An arginine stands on a strand of the target, near two glutamates and along the sheet from a patch of nonpolar side chains. The target is TATA-box binding protein from Melghiribacillus thermohalophilus, possibly just one domain of it.

Target sequence: MKKRWLFPFISMILLSASWISHANANTEEDLKPLLNLHSFMHEENLPLTSFELMMRKTMKWEGEKTLEGVKQALHLNTPFKTATTNQSKKYYIENVHKKIGLSEQVIVIKEKGNLQPYVEIIYTLSGKKLDKNMMNSIEKHLNLAKSHIFQENTPIYTCLQSKTDAIIKNSLLDKFMHDHKVDLLHKLEEEDFLVISGYTDQWDVHVPISEDSKMNVQFSIRRGLDGMTYVTIGTPILTVEY

Starting minibinder, 75 residues: DLREERIEKVLRRVAERLVKRKGDKLVKFEAKLVKSDDHFATYELDIEGDKGDGELTVLVDKWLHIVVFYYKDLR

Backbone model:
């Protein structure tokens, strides 16, 4: 009897915690694919080797003003480095947050010979583990980038990779597609390589592939020349070579 | 080092992989740009192998130079 009188009070505390969690709902939705894919890898005994989160946008090129704006918006103190090819000029900054193991990169790409005054900005966060400190750091950097350069609705490209010497079960792909309700669009299978492209309504980001269809998940298994197996999963596309 | 050269290299790799899967060898391929927007381009490939020919539609990311999607058997 007395213990049951504490349930209303506990419910109020839980509702308050729910409000705090709900206040962070936009960040949680942004990272939902990362957490979903990480949980799947963990359940399947696939060690996480790396992850990558990417945002991108095309914006007007205003010369040094654009570069300084990006640098200020991301709180970056390092000057841009440059790499020039016949087709493009790239301006980039790389930061490694060594204590956490988070890598942060921004690239501004300007095509040569293009009369349009636009550049592509690519912002990437990557690392080798997903613990609480890493997740908190990801949220901090994503929120900063979304508040200044990108927008709240900017798609986040999510990619995870596992490199393992373990034997991969034949059922791994089927389990992935079932667990994430993936509608298969295309499957390519070669001797040492499997990739599928599909669609799930569980994630909001997507790429149009024709006037009537879209995709937002890719899953790859590859046997490397090193004898290791690489499992790579991402949404809406794989952003690393697979 | 042209962007088109890098995309052509990616498309050639796809064509080579697909004909190799059929036990064939790539002789020649031609790529025709069909659609393009800010981030993606769609190419139609005419693929010639030693044993047979084929067509392929490929969606490429223009900035990342990666194959996003393709239809293997469009004929």
């Amino acid at each position: 009897m007395k213990k049951r009188w504490l349930f209303p009070f506990i419910s109020m505390i839980l509702l308050s915690a729910s409000w705090i969690s709900h206040a962070n709902a936009n960040t949680e939705e942004d990272l939902k694919p990362l957490l979903n894919l990480h949980s799947f890898m963990h359940e399947e005994n696939l060690p996480l080797t790396s992850f990558e989160l990417m945002m991108r946008k095309t914006m007007k090129w205003e010369g040094e003003k654009t570069l300084e704006g990006v640098k200020q918006a991301l709180h970056l103190n390092t000057p841009f480095k440059t790499a020039t090819t016949n087709q493009s000029k790239k301006y980039y900054i790389e930061n490694v947050h060594k204590k956490i193991g988070l890598s942060e990169q921004v690239i501004v790409i300007k095509e040569k010979g293009n009369l349009q005054p636009y550049v592509e900005i690519i912002y990437t966060l990557s690392g080798k583990k997903l613990d609480k400190n890493m997740m908190n750091s990801i949220e901090k950097h994503l929120n900063l980038a979304k508040s200044h350069i990108f927008q709240e609705n900017t798609p986040i490209y999510t990619c995870l990779q596992s490199k393992t010497d373990a034997i991969i079960k034949n059922s791994l792909l089927d389990k992935f597609m079932h667990d994430h309700k993936v509608d298969l669009l295309h499957k390519l299978e070669e001797e040492d390589f499997l990739v599928i492209s599909g669609y799930t309504d569980q994630w909001d980001v997507h790429v149009p592939i024709s006037e009537d269809s879209k995709m937002n998940v890719q899953f790859s298994i590859r046997r490397g020349l090193d004898g290791m197996t690489y499992v790579t999963i991402g949404t809406p596309i794989l952003t690393v070579e697979y | 080092d042209l962007r088109e050269e890098r995309i052509e290299k990616v498309l050639r790799r796809v064509a080579e992989r697909l004909v190799k899967r059929k036990g064939d060898k790539l002789v020649k391929f031609e790529a025709k740009l069909v659609k393009s927007d800010d981030h993606f381009a769609t190419y139609e490939l005419d693929i010639e192998g030693d044993k047979g020919d084929g067509e392929l539609t490929v969606l490429v990311d223009k900035w990342l130079h990666i194959v996003v999607f393709y239809y293997k058997d469009l004929r």

That arginine, target Arg56, starts out paired with binder Asp61. The binder also brings arginines from its first helix to target Glu111 and Glu190, and forms backbone hydrogen bonds to the target through its fourth strand. All structures and outcomes here are computed, not measured. Every swap changes a binder residue in the best design so far.

## Step 1: Arg6Glu

In the model, does Arg6Glu tighten or loosen the complex?

Result: Neither; the modelled complex fares about the same, and the swap is dropped. On the binder's helix, Arg6 only grazes target Gln87, and glutamate finds no steady partner, so there seems little to lose.

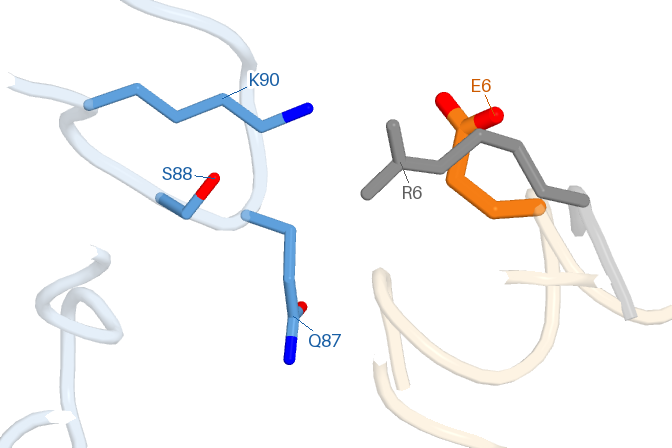
Arg6Glu near target Gln87, Ser88 and Lys90, with the old side chain gray, the new one orange and target residues blue. Throughout, dashed lines are the polar contacts of just the one model drawn; a bond that most other predictions lack is treated as absent in the text.

## Step 2: Lys35Val

Is Lys35Val expected to keep, gain or lose binding?

Result: It is expected to gain a great deal, and it carries forward. Lysine on the binder's first strand has no lasting contact, whereas valine nestles against target Pro208, Ile209 and Ser210. Its branched, nonpolar side chain probably suits both the strand and this patch. Binder Val34 also gains contact with target Ser210.

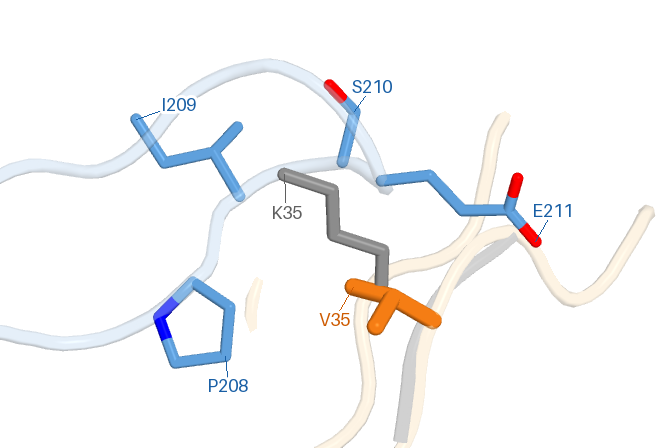
Lys35Val beside target Pro208, Ile209 and Ser210, with the old binder overlaid on the new pose.

## Step 3: Asp38Glu/Tyr71Lys

Would Asp38Glu/Tyr71Lys improve on the best design so far?

Result: Yes, a predicted improvement, and both swaps stay. In a binder loop, Asp38 rests against target Thr58; the longer glutamate adds hydrogen bonds to it, including to its backbone, despite lying near the like charge of target Glu120. Binder position 71 touches target His186 either way. The added reach may explain the gain, but neither swap is tested alone.

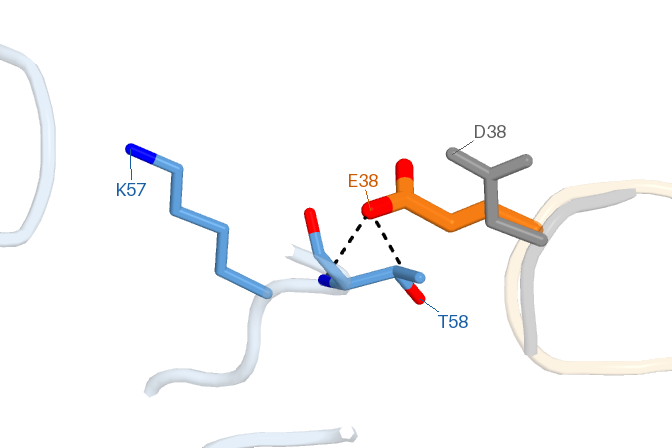
Asp38Glu with target Lys57 and Thr58.

## Step 4: Asp37Thr

Gain, loss or no change from Asp37Thr?

Result: Essentially no computed change, so the swap is set aside. Threonine in this binder loop sits more fully against target Pro208 than aspartate does, without evident benefit.

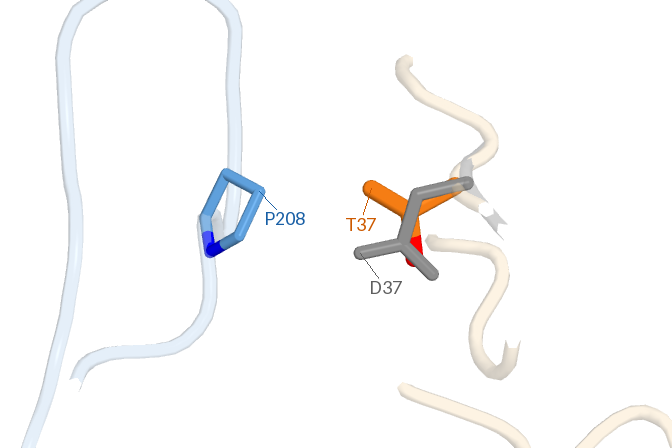
Asp37Thr next to target Pro208.

## Step 5: Leu64Ile

Which word fits the predicted binding of Leu64Ile: stronger or weaker?

Result: Weaker in the model, so leucine remains. Both isomers touch target Ile122 from a binder loop, but binder His65 loses contact with target Glu111, and binder Val68 loses its backbone hydrogen bond to target Gln218. Branching closer to the backbone may disturb the loop and the strand that follows.

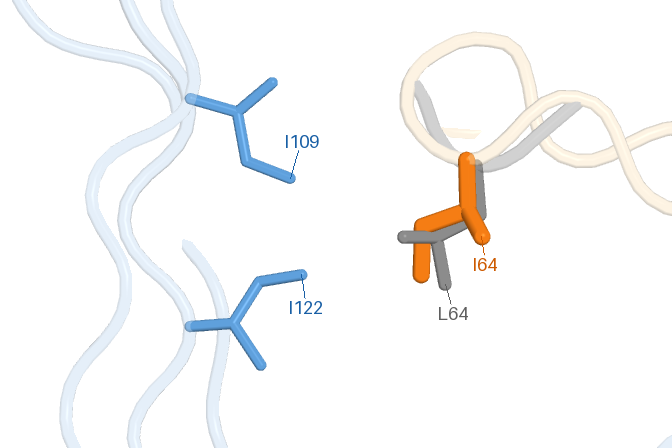
Leu64Ile with target Ile109 and Ile122.

## Step 6: Thr42Ser/Ile66Arg/Tyr70Phe/Lys72Glu

What is the expected binding outcome of Thr42Ser/Ile66Arg/Tyr70Phe/Lys72Glu?

Result: Likely improved, and all four are kept. On the binder's fourth strand, position 66 trades a nonpolar side chain against target Glu241 for a hydrogen bond to the backbone of target Leu238. Binder Phe70 stays against target Leu188 and adds a backbone hydrogen bond to target His186. Binder Ser42 preserves the bond to target Ile209's backbone, and position 72 stays marginal. The new bonds may help, though no single swap can take the credit.

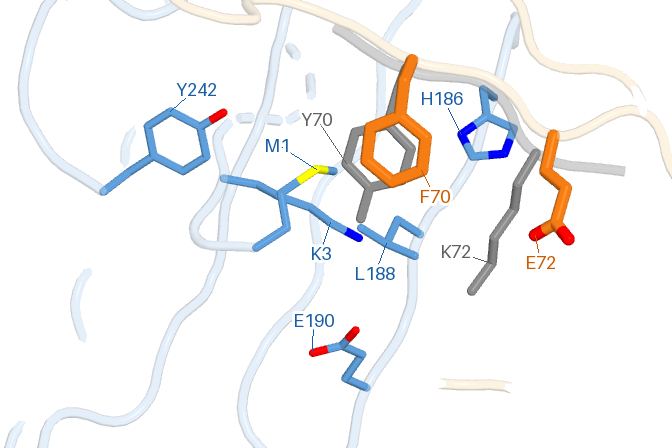
Tyr70Phe/Lys72Glu among target His186, Leu188, Glu190 and Tyr242.

## Step 7: Leu2Phe/Asp37Met/Lys62Arg/Trp63Gln

Does Leu2Phe/Asp37Met/Lys62Arg/Trp63Gln tighten or loosen the modelled complex?

Result: It loosens the modelled complex greatly and is discarded. Binder Trp63 spreads from its loop across target Ile109, Glu111, Val119 and Glu120, hydrogen bonding to the last. Glutamine bonds to target Arg56 but covers only Glu120 of that group. Binder position 2 moves from target Gly113 to Lys112, while the other two keep their partners. Losing the broad ring is the likeliest cause.

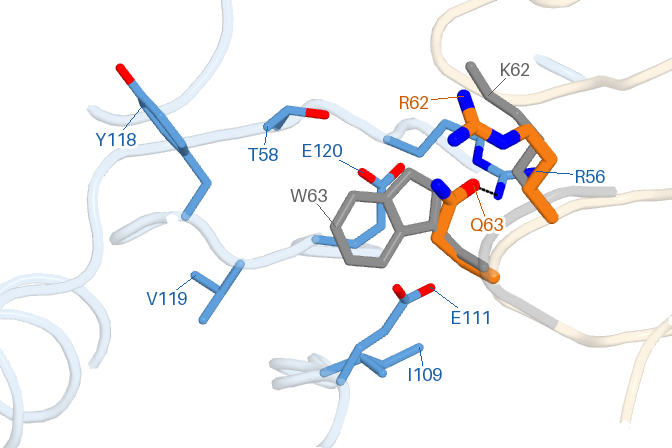
Lys62Arg/Trp63Gln facing target Arg56, Ile109, Glu111 and Glu120.

## Step 8: Arg3Lys/Asp61Asn

Should we expect Arg3Lys/Asp61Asn to keep, gain or lose binding?

Result: A large loss is expected, and neither swap stays. Lysine on the binder's helix preserves the salt bridge to target Glu111. Neutral asparagine on its third strand gives up the bridge to target Arg56, and binder Trp63 loses its hydrogen bond to target Glu120. The missing negative charge looks the more probable culprit.

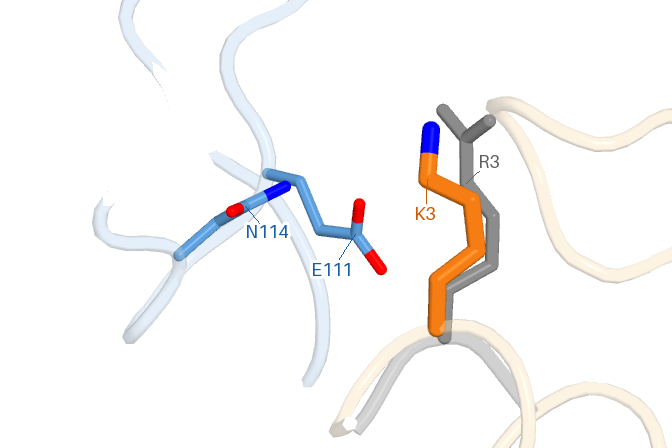
Arg3Lys with target Glu111 and Asn114.

## Step 9: Val67Ala/Phe69Tyr

Would moving to Val67Ala/Phe69Tyr improve the design?

Result: No, the prediction is a sideways move, and it is not adopted. Either ring at binder position 69 lies against target His186, Ser197, Ile209 and Met215, so the hydroxyl appears to add little. Binder Ala67 just brushes target Tyr242, where valine has no steady contact.

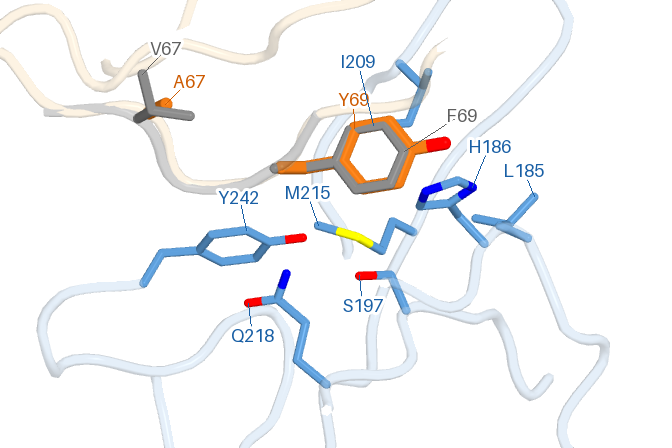
Val67Ala/Phe69Tyr with target His186, Ser197, Ile209, Met215 and Tyr242.

## Step 10: Leu2Gln/Leu59Ile

Does Leu2Gln/Leu59Ile bring gain, loss or no change?

Result: No real change is predicted, and both leucines remain. On the binder's third strand, isoleucine keeps target Val207 and also reaches Ile209. Glutamine at the start of the helix only skims target Gly113, which leucine rests on. Both positions seem to have some latitude.

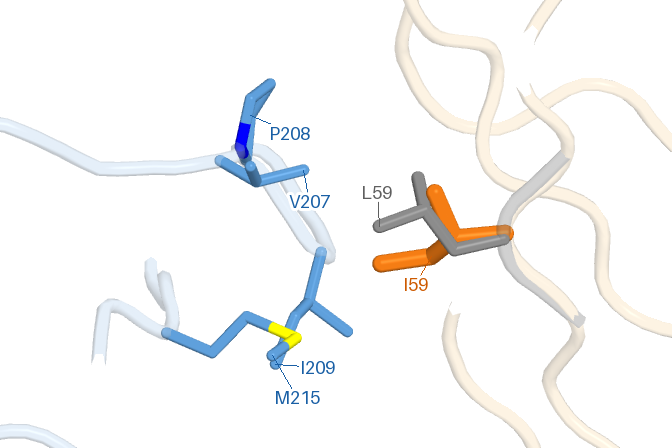
Leu59Ile near target Val207, Pro208, Ile209 and Met215.

## Step 11: Leu2Gln/Glu38Asp/Leu59Phe/Asp61Ser

Stronger or weaker: what is predicted for Leu2Gln/Glu38Asp/Leu59Phe/Asp61Ser?

Result: Far weaker, by prediction, and the set is rejected. The binder cannot be placed reliably, so its new contacts are unknown. Serine removes the charge that pairs with target Arg56, aspartate shortens the reach to target Thr58, and phenylalanine might crowd target Val207. Any of these could contribute.

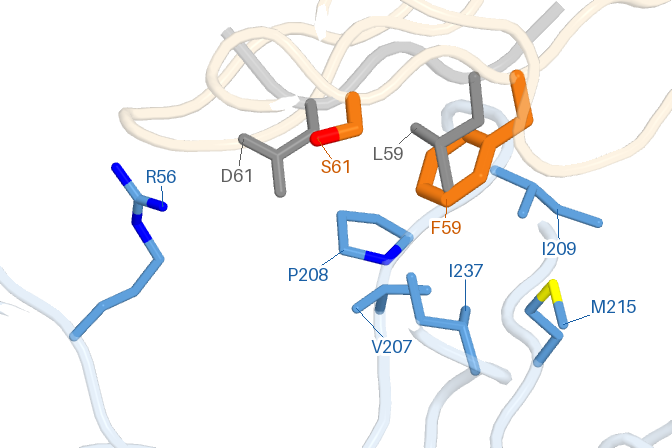
Leu59Phe/Asp61Ser with target Arg56, Val207, Ile209 and Ile237.

## Step 12: Leu2Ala/Asp61His

How is Leu2Ala/Asp61His expected to bind relative to the best design so far?

Result: The expected binding is badly impaired, so both swaps go. Binder His61 hydrogen bonds to target Arg56 and Glu120, but the salt bridge is gone, and binder Trp63 again loses its bond to target Glu120. Alanine retains only slight contact with target Gly113. Hydrogen bonds apparently cannot stand in for aspartate's charge.

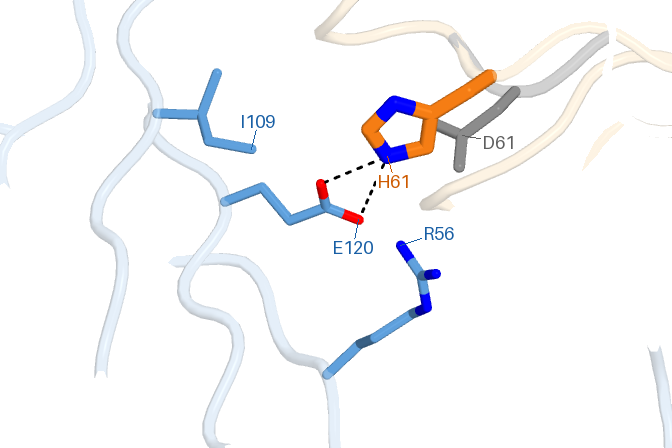
Asp61His beside target Arg56, Ile109 and Glu120.

## Step 13: Val34Leu/Asp37Thr/His65Asp/Val67Pro

Is the modelled complex tighter or looser with Val34Leu/Asp37Thr/His65Asp/Val67Pro?

Result: Tighter in the model, and all four carry forward. Their own contacts do not explain why: binder Leu34 leaves target Ser210, binder Asp65 lacks histidine's hydrogen bond to target Glu111, threonine stays on target Pro208, and proline scarcely meets target Tyr242. The benefit may come from a shift in pose, in which binder Arg17 gains a salt bridge to target Glu190 and a hydrogen bond to target Tyr242's backbone.

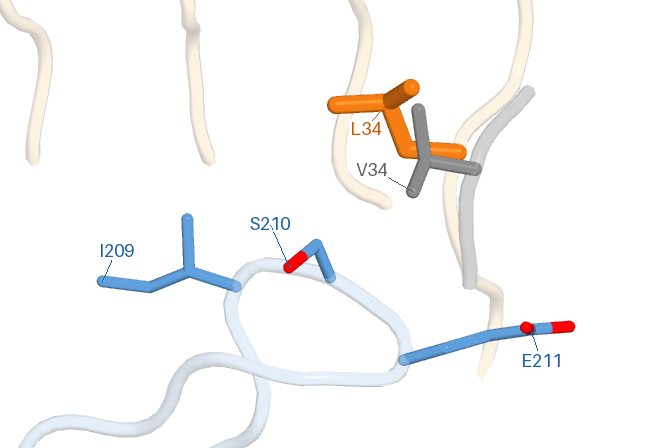
Val34Leu near target Ile209, Ser210 and Glu211.

## Step 14: Arg3His/Glu38Ser/His39Arg/Trp63Lys

Is Arg3His/Glu38Ser/His39Arg/Trp63Lys likely to keep, gain or lose binding?

Result: It is predicted to lose heavily and is discarded. No trustworthy pose emerges. The original side chains supply a salt bridge to target Glu111 and hydrogen bonds to target Thr58 and Glu120, and the new positive charges might repel target Arg56. These possible causes cannot be separated.

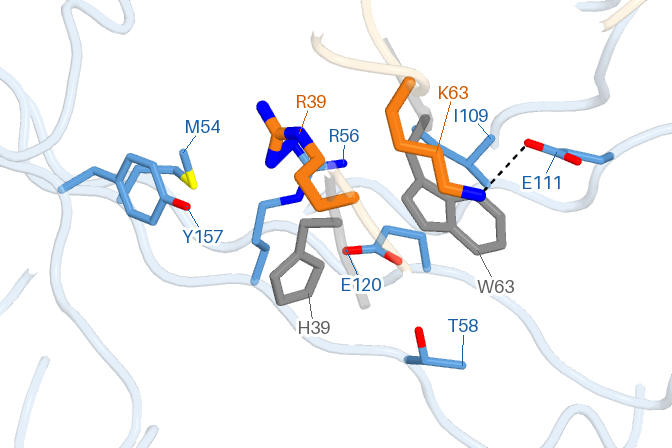
His39Arg/Trp63Lys with target Arg56, Thr58, Glu111 and Glu120.

## Step 15: Arg17Thr/Ser42Lys

Would Arg17Thr/Ser42Lys be an improvement?

Result: No, it is a large predicted setback and is dropped. Threonine on the binder's helix loses arginine's links to target Glu190 and Tyr242. Lysine on the second strand keeps the bond to target Ile209's backbone, but binder Val35 comes away from target Pro208, Ile209 and Ser210, perhaps displaced by the longer side chain. Either swap could be responsible.

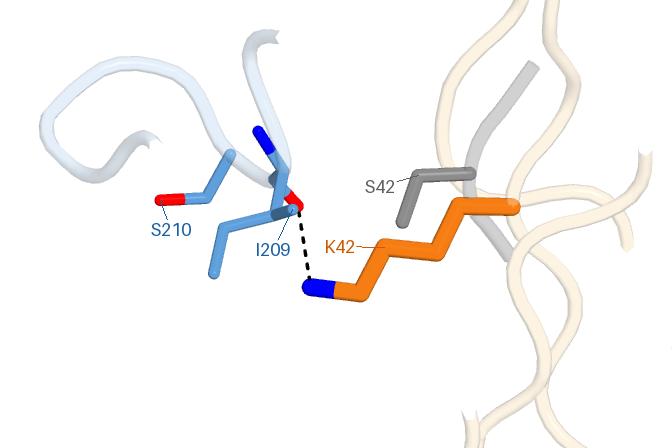
Ser42Lys beside target Ile209 and Ser210.

## What this target wants

The best design overall comes from step 13 and includes the swaps of steps 2, 3 and 6. It ranks far above the start, with a confidently predicted interface.

Final sequence: DLREERIEKVLRRVAERLVKRKGDKLVKFEAKLLVSTEHFASYELDIEGDKGDGELTVLVDKWLDRPVFFKEDLR

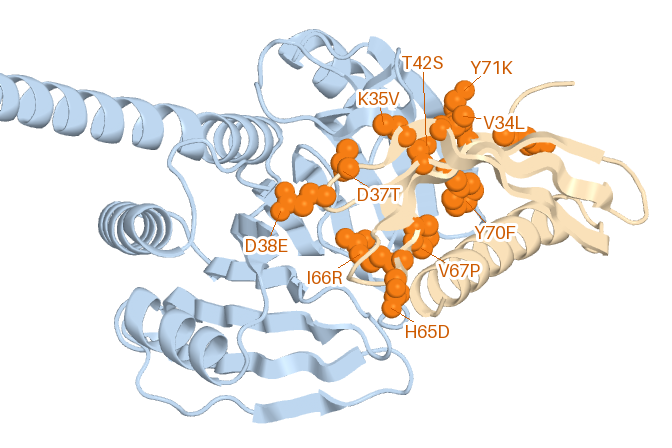
The final complex, with the target pale blue, the binder pale orange and side chains that differ from the start as orange spheres.

Around target Arg56 and Glu120, the predictions favor a binder with aspartate at 61 and tryptophan's broad ring at 63, supported by hydrogen bonds from its Glu38 and His39. Every variant replacing binder Asp61 or Trp63 fares far worse, although always alongside other swaps.

Against target Pro208 and Ile209, they favor a compact nonpolar side chain at binder position 35, where valine gives the only gain traced to a single swap. The best design also keeps a small hydroxyl side chain at 42, aromatic rings at 69 and 70, and a backbone hydrogen bond from 68 to target Gln218. Its helix offers arginines at 3 and 6 to target Glu111, and at 17 and 21 to target Glu190.

The predictions argue against isoleucine at binder position 64 and, less directly, against removing the charge at 61, shrinking 63, or combining a short side chain at 17 with a long one at 42. Extra contact alone, as at 37 or 59, brings no evident predicted gain.